Side-chain edits in a minibinder against a Stn1 domain-containing protein

A strand at the edge of a protein offers backbone hydrogen bonds to any partner that can lie beside it, but water satisfies those groups too. A selective binder must also suit the surrounding side chains, here a mixture of aromatic and charged groups next to a proline-rich loop. The target was a Stn1 domain-containing protein from Gongylonema pulchrum, possibly a single domain of it. All structures and outcomes below were computed, and although plausible, none was verified by experiment.

Target sequence: MPLIAVVGCKKDNEFYNEGQIWTTEHIRYQCTVEGIIRVLGCVDENGLFVELGRDIMMHGIVHRCYRIDKTTVYHRYECNRRTLAECILNAPTLRPPTTPS

Starting binder sequence: KKFEFESDNLKIKIKGKTIKAIFNKKTEIVIDPDDDPKKALKLALQIVKEEAKKYEKDFSEEEFEKLKKEILEEFDKQ

In silico complex, binder last:
Amino acid sequence: MPLIAVVGCKKDNEFYNEGQIWTTEHIRYQCTVEGIIRVLGCVDENGLFVELGRDIMMHGIVHRCYRIDKTTVYHRYECNRRTLAECILNAPTLRPPTTPS
Amino acid sequence: KKFEFESDNLKIKIKGKTIKAIFNKKTEIVIDPDDDPKKALKLALQIVKEEAKKYEKDFSEEEFEKLKKEILEEFDKQ
């Protein structure tokens, strides 16, 4: 029997090579060592990348990319407040809202 | 597993493990859970609830809990 080492990741019936980066449904992943997949962040419909754990606001649209336990959430919504902090004040997150300065 | 729910202001679609919810055509929530799609659906609904409470003038918690119950019951049937 040949010796087979797993050099890659499997997700949703797809195989990915070690080091490979892909985006599925607004979430960007990377296949790391030992078949471990990590989440790099979120991607909007235009290709804007939001690093995991960050919030940004552009043109009245808030993009939030965050993790609760082992679950990754991309949350995109319109907001007419003046600051990002006001827009995310009551948002659920495992980290505090981005502090305005 | 596949699941769809649609009402006047909320659309939910589940493909595999990924949940996509669109609320009022303006809010999009995508959730990639680790293992439990029902738990992820509850999280999506909680996020929608918090947004509706914060930004809608005529939000009714009673109506939302009724909708949530319908969605979860329909999910359990499939």

The fourth strand of the 78-residue binder paired with a target strand, its Glu28, Val30 and Asp32 making backbone hydrogen bonds to target Arg76, Tyr74 and Thr72, respectively. The binder's first helix lay alongside. Each mutant was made from, and compared with, the best design so far, called the incumbent. Below, edited residues belong to the binder and their contact partners to the target.

The first mutant was Lys26→Tyr + Ile47→Leu. Lys26, on the pairing strand, had rested against Glu78, and Ile47, on the helix, against His75. For this mutant, the interface was predicted to bind worse, and the starting design stayed. Tyr26 still met Glu78, while Leu47 exchanged His75 for Pro92. Removing a positive charge beside a glutamate may have hurt, as may the shift in helix packing.

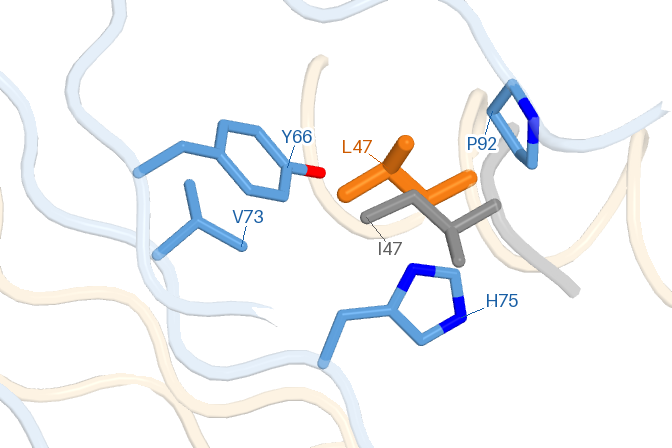
Ile47→Leu, with the old side chain in gray, the new in orange, and target Tyr66, Val73, His75 and Pro92 in blue. The close-ups each come from a single predicted structure, whose polar contacts are dashed; the text follows the consensus of the predictions, so the two can differ.

Ile29→Val + Asp34→His + Ile47→Val altered two isoleucines that flanked His75 and a loop aspartate lying against Lys70. The mutant was predicted to bind less strongly than the incumbent and was set aside. Val29 only grazed Val73, Tyr74 and His75, Val47 touched His75 and Leu94, and His34 stayed by Lys70. Shortening both isoleucines plausibly loosened the packing, though the loss of an acid near a lysine could also have contributed.

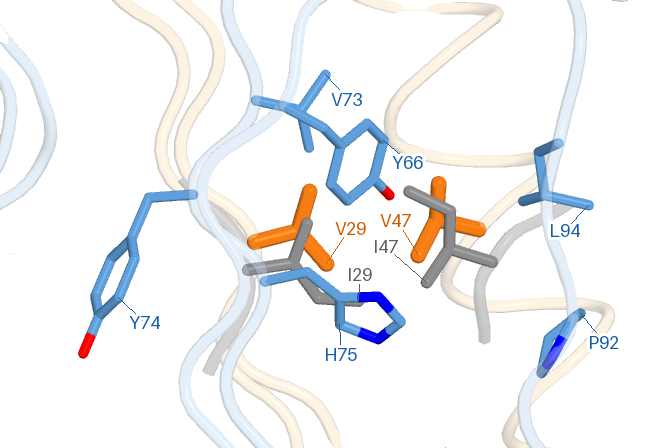
Ile47→Val and Ile29→Val, with target Tyr66, Val73, Tyr74, His75, Pro92 and Leu94.

Glu50→Asp + Lys54→Leu lay farther along the helix, where Glu50 had no steady partner and Lys54 merely brushed Leu89 and Asn90. Taking on these edits brought a predicted improvement in binding, and the mutant became the incumbent. Asp50 settled against Pro92, and Leu54 against Ala91 and Pro92. A proline ring offers a nonpolar surface that leucine can cover, which may explain the gain, but neither edit was tested alone.

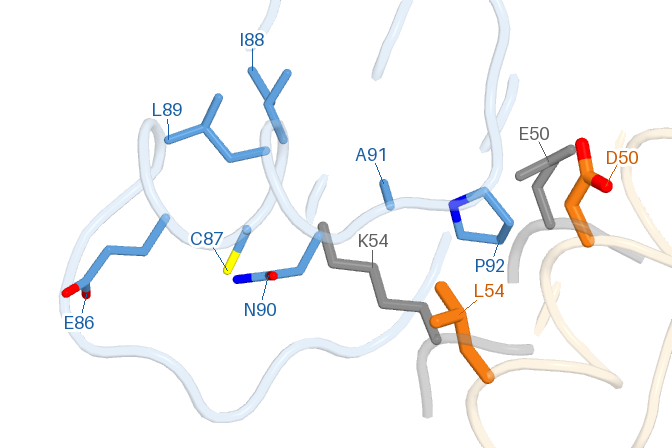
Lys54→Leu and Glu50→Asp, with the target stretch from Glu86 to Pro92.

Asp35→Arg + Ile47→Lys replaced a loop residue with no regular target contact and the isoleucine against His75. Binding dropped sharply in the model, and the incumbent stood. Arg35 found no partner either. Lys47 left His75 and hydrogen-bonded to Tyr66 and the backbone of Thr93. Those bonds probably failed to repay the cost of trading nonpolar packing for a charge in a partly enclosed site.

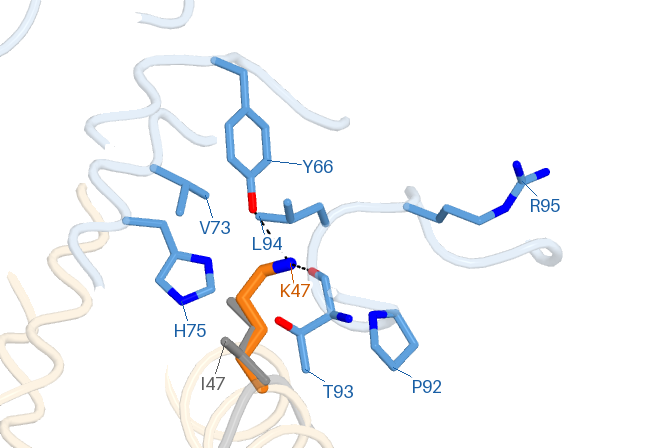
Ile47→Lys, with target Tyr66, Val73, His75 and Pro92 through Arg95.

Lys26→Gln was made alone, at a residue that touched Glu78 and hydrogen-bonded through its backbone to Arg76. Predicted binding was diminished, so the lysine stayed. Gln26 kept both contacts, but binder Glu28 now lay close to the like-charged target Glu45. In this acidic neighborhood, the lysine's positive charge had probably been useful.

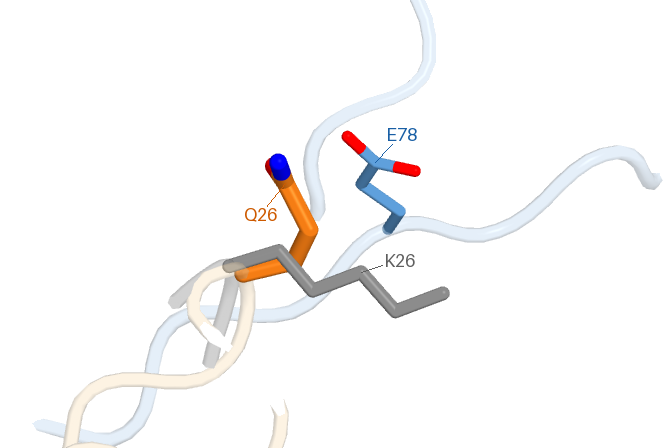
Lys26→Gln, with target Glu78.

Glu28→Leu changed a residue on the pairing strand that hydrogen-bonded to His26 and, backbone to backbone, to Arg76. The resulting interface was computed to bind better, making this mutant the incumbent. Leu28 retained the backbone bond and nestled among His26, Tyr74 and Arg76, although binder Lys26 lost its own bond to Arg76. Two rings and the aliphatic stem of an arginine apparently suited a hydrocarbon side chain, and removing an acid near target Glu45 may also have helped.

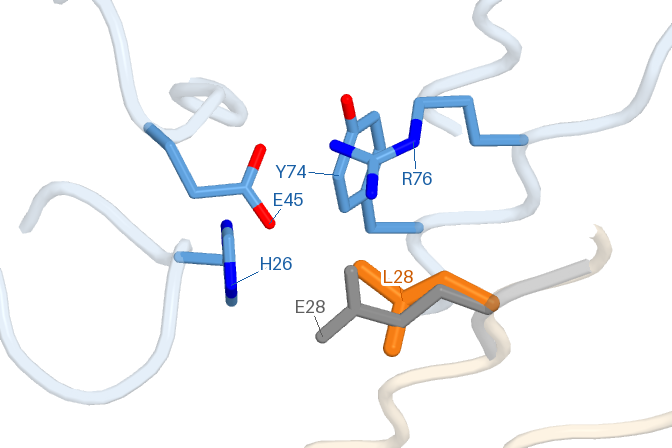
Glu28→Leu, with target His26, Glu45, Tyr74 and Arg76.

Leu28→Thr + Asp34→Glu + Glu51→Tyr altered that leucine, the aspartate beside Lys70, and a helix glutamate hydrogen-bonded to His75. The mutant was expected to bind more weakly than the incumbent and was dropped. Thr28 held only the backbone bond, Glu34 remained against Lys70, and Tyr51 reached Tyr77 and the backbone of Glu78. Binder Lys26 lost a salt bridge to Glu78. New hydrogen bonds from binder Lys26 and Thr27 seemingly did not make up for this and the lost leucine packing.

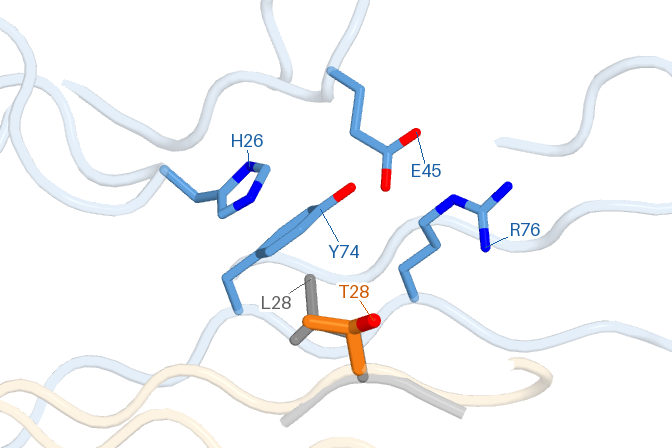
Leu28→Thr, with target His26, Glu45, Tyr74 and Arg76.

In Asp34→Glu + Leu43→Asp + Gln46→Met, the loop aspartate had touched Lys70, and both helix residues had touched Leu94. These edits left predicted binding about unchanged, and they were not kept. Glu34 added a salt bridge to Lys70, while Asp43 and Met46 both remained against Leu94. An exposed salt bridge is often worth little, though gains and losses might also have cancelled.

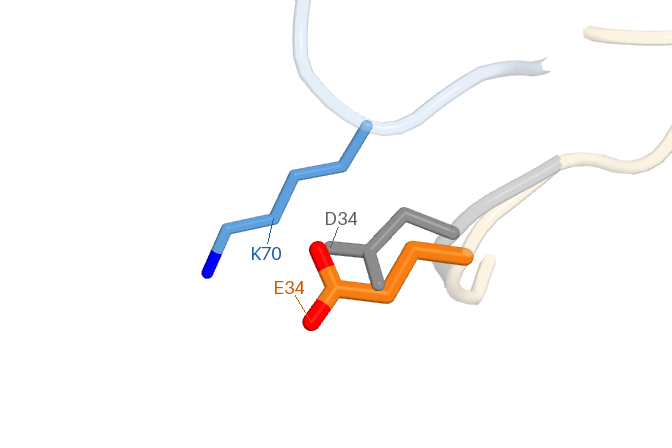
Asp34→Glu, with target Lys70.

Leu28→Ala + Leu43→Phe replaced the leucine among His26, Tyr74 and Arg76 and the leucine against Leu94. Modelled binding fell steeply, leaving the incumbent in place. Ala28 preserved only the backbone pairing, and Phe43 lay against Val73, Arg95 and Pro96. Uncovering the patch at position 28 was a likely cause, although the bulky phenylalanine may also have disturbed the target's loop.

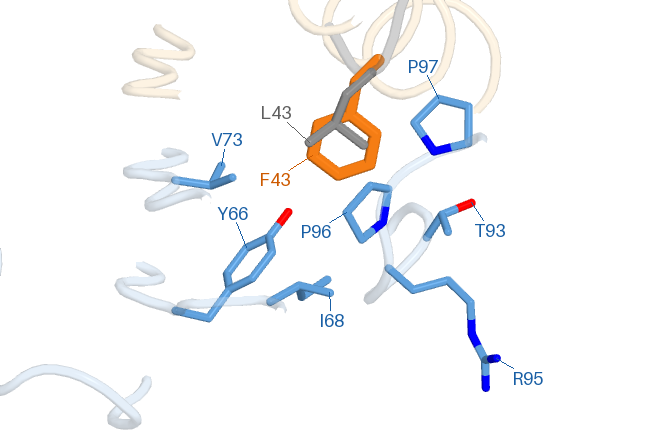
Leu43→Phe, with target Tyr66, Ile68, Val73, Thr93 and Arg95 through Pro97.

Val30→Lys + Leu43→Lys + Asp50→Glu changed a central strand residue that contacted His26, Ile27 and Tyr74, along with helix residues against Leu94 and Pro92. Predicted binding was greatly diminished, and the mutant was discarded. Lys30 kept its backbone bond to Tyr74 but gave up the valine's packing for a salt bridge with Glu25. Lys43 hydrogen-bonded to Thr71, and Glu50 stayed on Pro92. Binder Thr18 and Lys26 lost their contact with Glu25 and salt bridge to Glu78, respectively. The new polar contacts were probably a poor exchange for nonpolar cover at the center of the interface.

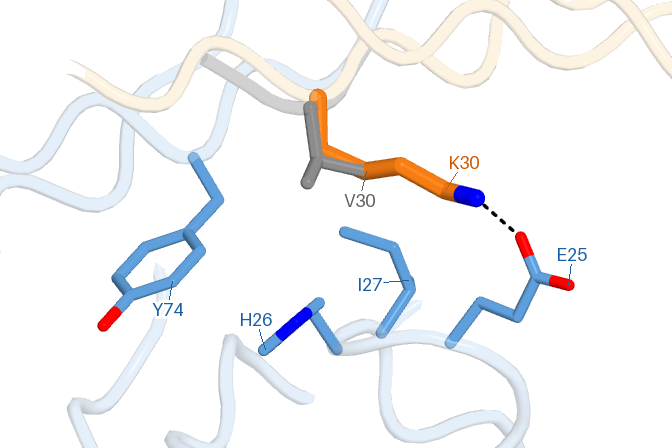
Val30→Lys, with target Glu25, His26, Ile27 and Tyr74.

Lys20→Gln + Asp34→Tyr + Asp50→Asn involved a third-strand lysine that skimmed Glu25 and His26, and the aspartates on Lys70 and Pro92. The modelled interface bound about as well as before, and the incumbent was retained. Each new residue kept its predecessor's contacts, suggesting that none of these charges was essential.

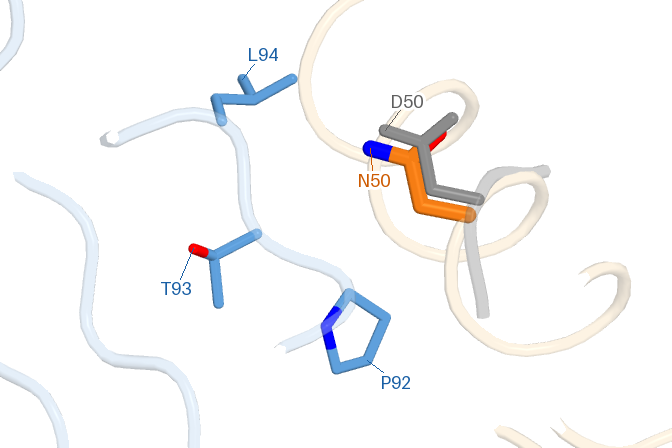
Asp50→Asn, with target Pro92, Thr93 and Leu94.

Lys17→Ser + Pro33→Ala + Ile47→Tyr combined edits at a loop lysine with no steady partner, a proline just reaching Lys70 and Thr71, and the isoleucine on His75. The mutant was predicted to bind more strongly than the incumbent and replaced it. Ser17 hydrogen-bonded to Lys11 and Asp12, while Ala33 remained marginal. Tyr47 fitted among Val73, His75, Thr93 and Pro96 and hydrogen-bonded to Tyr66. Elsewhere, binder Ile29 and Glu51 let go of His75, and Asp50 of Pro92. Tyrosine plausibly combined the nonpolar bulk of isoleucine with the polar reach of lysine, but the serine may have shared the credit.

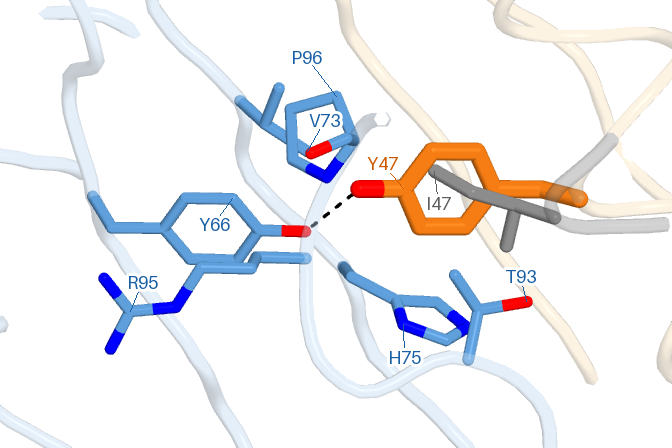
Ile47→Tyr, with target Tyr66, Val73, His75, Thr93, Arg95 and Pro96.

Leu28→Tyr + Gln46→Ser replaced the leucine on His26, Tyr74 and Arg76 and a glutamine that now had no consistent contact. Adopting them meant a predicted loss of binding, so neither was kept. Tyr28 stayed with Arg76 and hydrogen-bonded to Glu45 but left both rings, and binder Lys20 took up contact with His26. Ser46 had no partner. The tyrosine was probably too large to sit where leucine had.

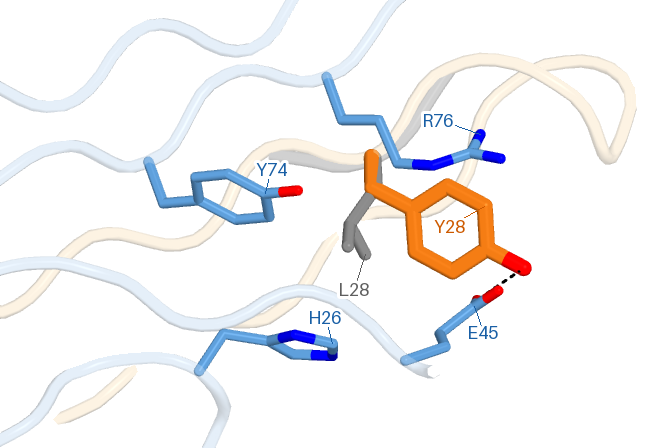
Leu28→Tyr, with target His26, Glu45, Tyr74 and Arg76.

Ser17→Asn + Lys26→Gln + Leu28→Ile changed the serine bonded to Lys11 and Asp12, the lysine salt-bridged to Glu78, and the same leucine. Binding held roughly steady in the model, and the incumbent remained. Asn17 bonded only to Asp12, Gln26 traded the salt bridge for a backbone bond to Arg76, and Ile28 leaned on Arg76 alone. Binder Lys20 gained a salt bridge to Glu25. The contacts did not fully explain this tolerance, although isoleucine preserved leucine's nonpolar bulk, and Lys26 may have mattered less once the acid at position 28 was gone.

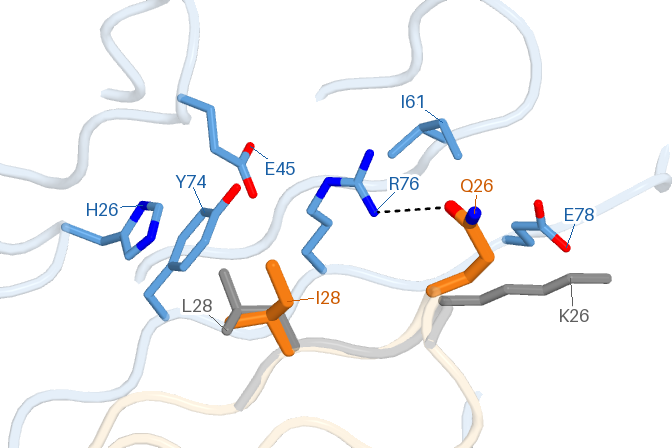
Leu28→Ile and Lys26→Gln, with target His26, Glu45, Ile61, Tyr74, Arg76 and Glu78.

Lys15→Arg + Glu51→Gly altered a second-strand lysine lying on Glu25 and a helix glutamate that now rested on Pro92. Computed binding was reduced, and the mutant was passed over. Arg15 made only glancing contact with Asp12, Thr24 and Glu25, and Gly51 had no steady contact. Binder Ser17 lost a hydrogen bond to Asp12 and Lys26 its salt bridge, although Lys20 gained one with Glu25. Both edits thinned the interface, and glycine may also have weakened the helix.

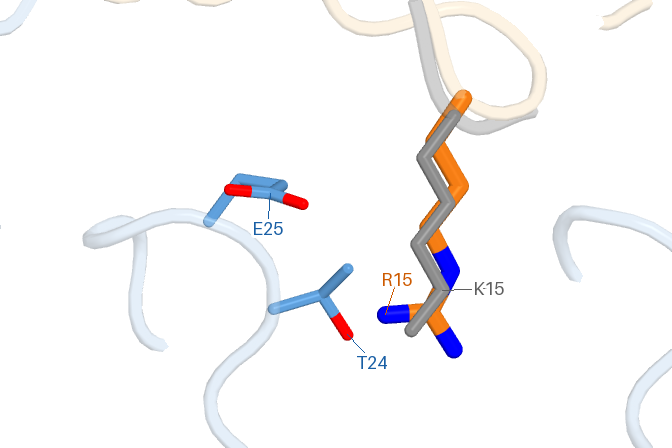
Lys15→Arg, with target Thr24 and Glu25.

Leu54→Ile was a single edit at the helix residue covering Pro92. The interface was predicted to bind essentially no differently, and leucine was kept. Ile54 covered the same proline, suggesting that branching mattered little there.

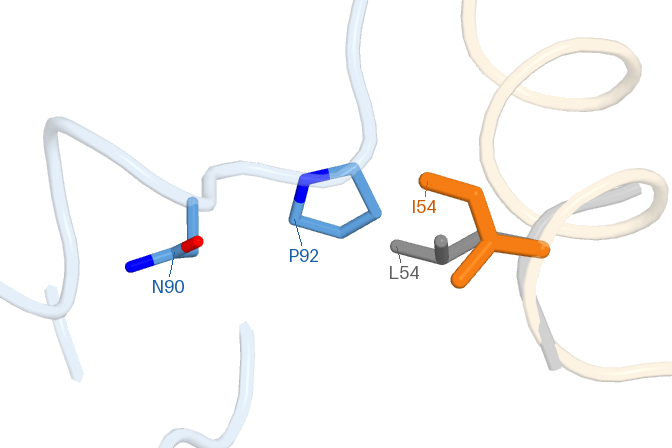
Leu54→Ile, with target Asn90 and Pro92.

Ser17→Lys + Leu28→Val + Lys39→Asp replaced the serine bonded to Lys11 and Asp12, the leucine on His26, Tyr74 and Arg76, and a helix lysine that grazed Thr71. The mutant was predicted to bind less strongly than the incumbent and was not adopted. Lys17 scarcely reached Asp12, Val28 retained only Arg76, and Asp39 had no partner. Binder Glu51 also slipped off Pro92. Lost loop hydrogen bonds and reduced bulk at position 28 probably outweighed new contacts from binder Lys20 to Glu25 and Ile29 to His75.

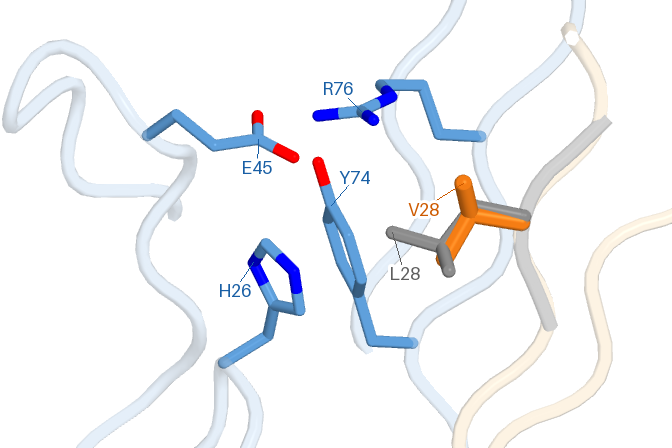
Leu28→Val, with target His26, Glu45, Tyr74 and Arg76.

The best design overall carried Lys17→Ser + Glu28→Leu + Pro33→Ala + Ile47→Tyr + Glu50→Asp + Lys54→Leu. It was predicted to bind far better than the starting design, with a confidently modelled interface.

Final binder sequence: KKFEFESDNLKIKIKGSTIKAIFNKKTLIVIDADDDPKKALKLALQYVKDEAKLYEKDFSEEEFEKLKKEILEEFDKQ

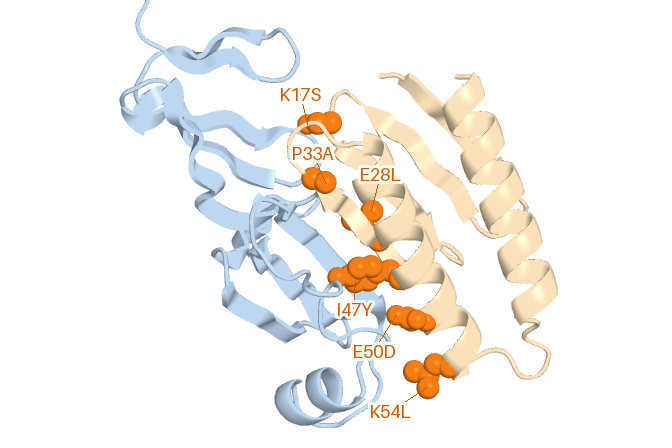
The final complex, with the target in pale blue, the binder in pale orange, and side chains that differ from the start as orange spheres.

The predictions favored a binder strand paired with target Thr72, Tyr74 and Arg76 and reinforced by nonpolar packing. Binder position 28 was best served by leucine against target His26, Tyr74 and Arg76, with isoleucine tolerated in one combination. Val30 covered the adjoining surface, and the unedited Asp32 bonded to target Lys11 and Tyr29. On the helix, the favored design placed tyrosine at 47, between target Tyr66, His75 and Pro96, and a branched nonpolar residue at 54, over target Pro92. A small polar residue at 17 suited target Asp12, and lysine at 26 suited target Glu78, though it was not always needed. Positions 34 and 50 appeared more permissive. The predictions disfavored glutamate at 28 and, with the caveat that these edits came in combinations, small residues or tyrosine at 28, lysine at 30 or 47, and glycine at 51. Mutants that gave up central packing for a new hydrogen bond or salt bridge generally fared poorly in the model.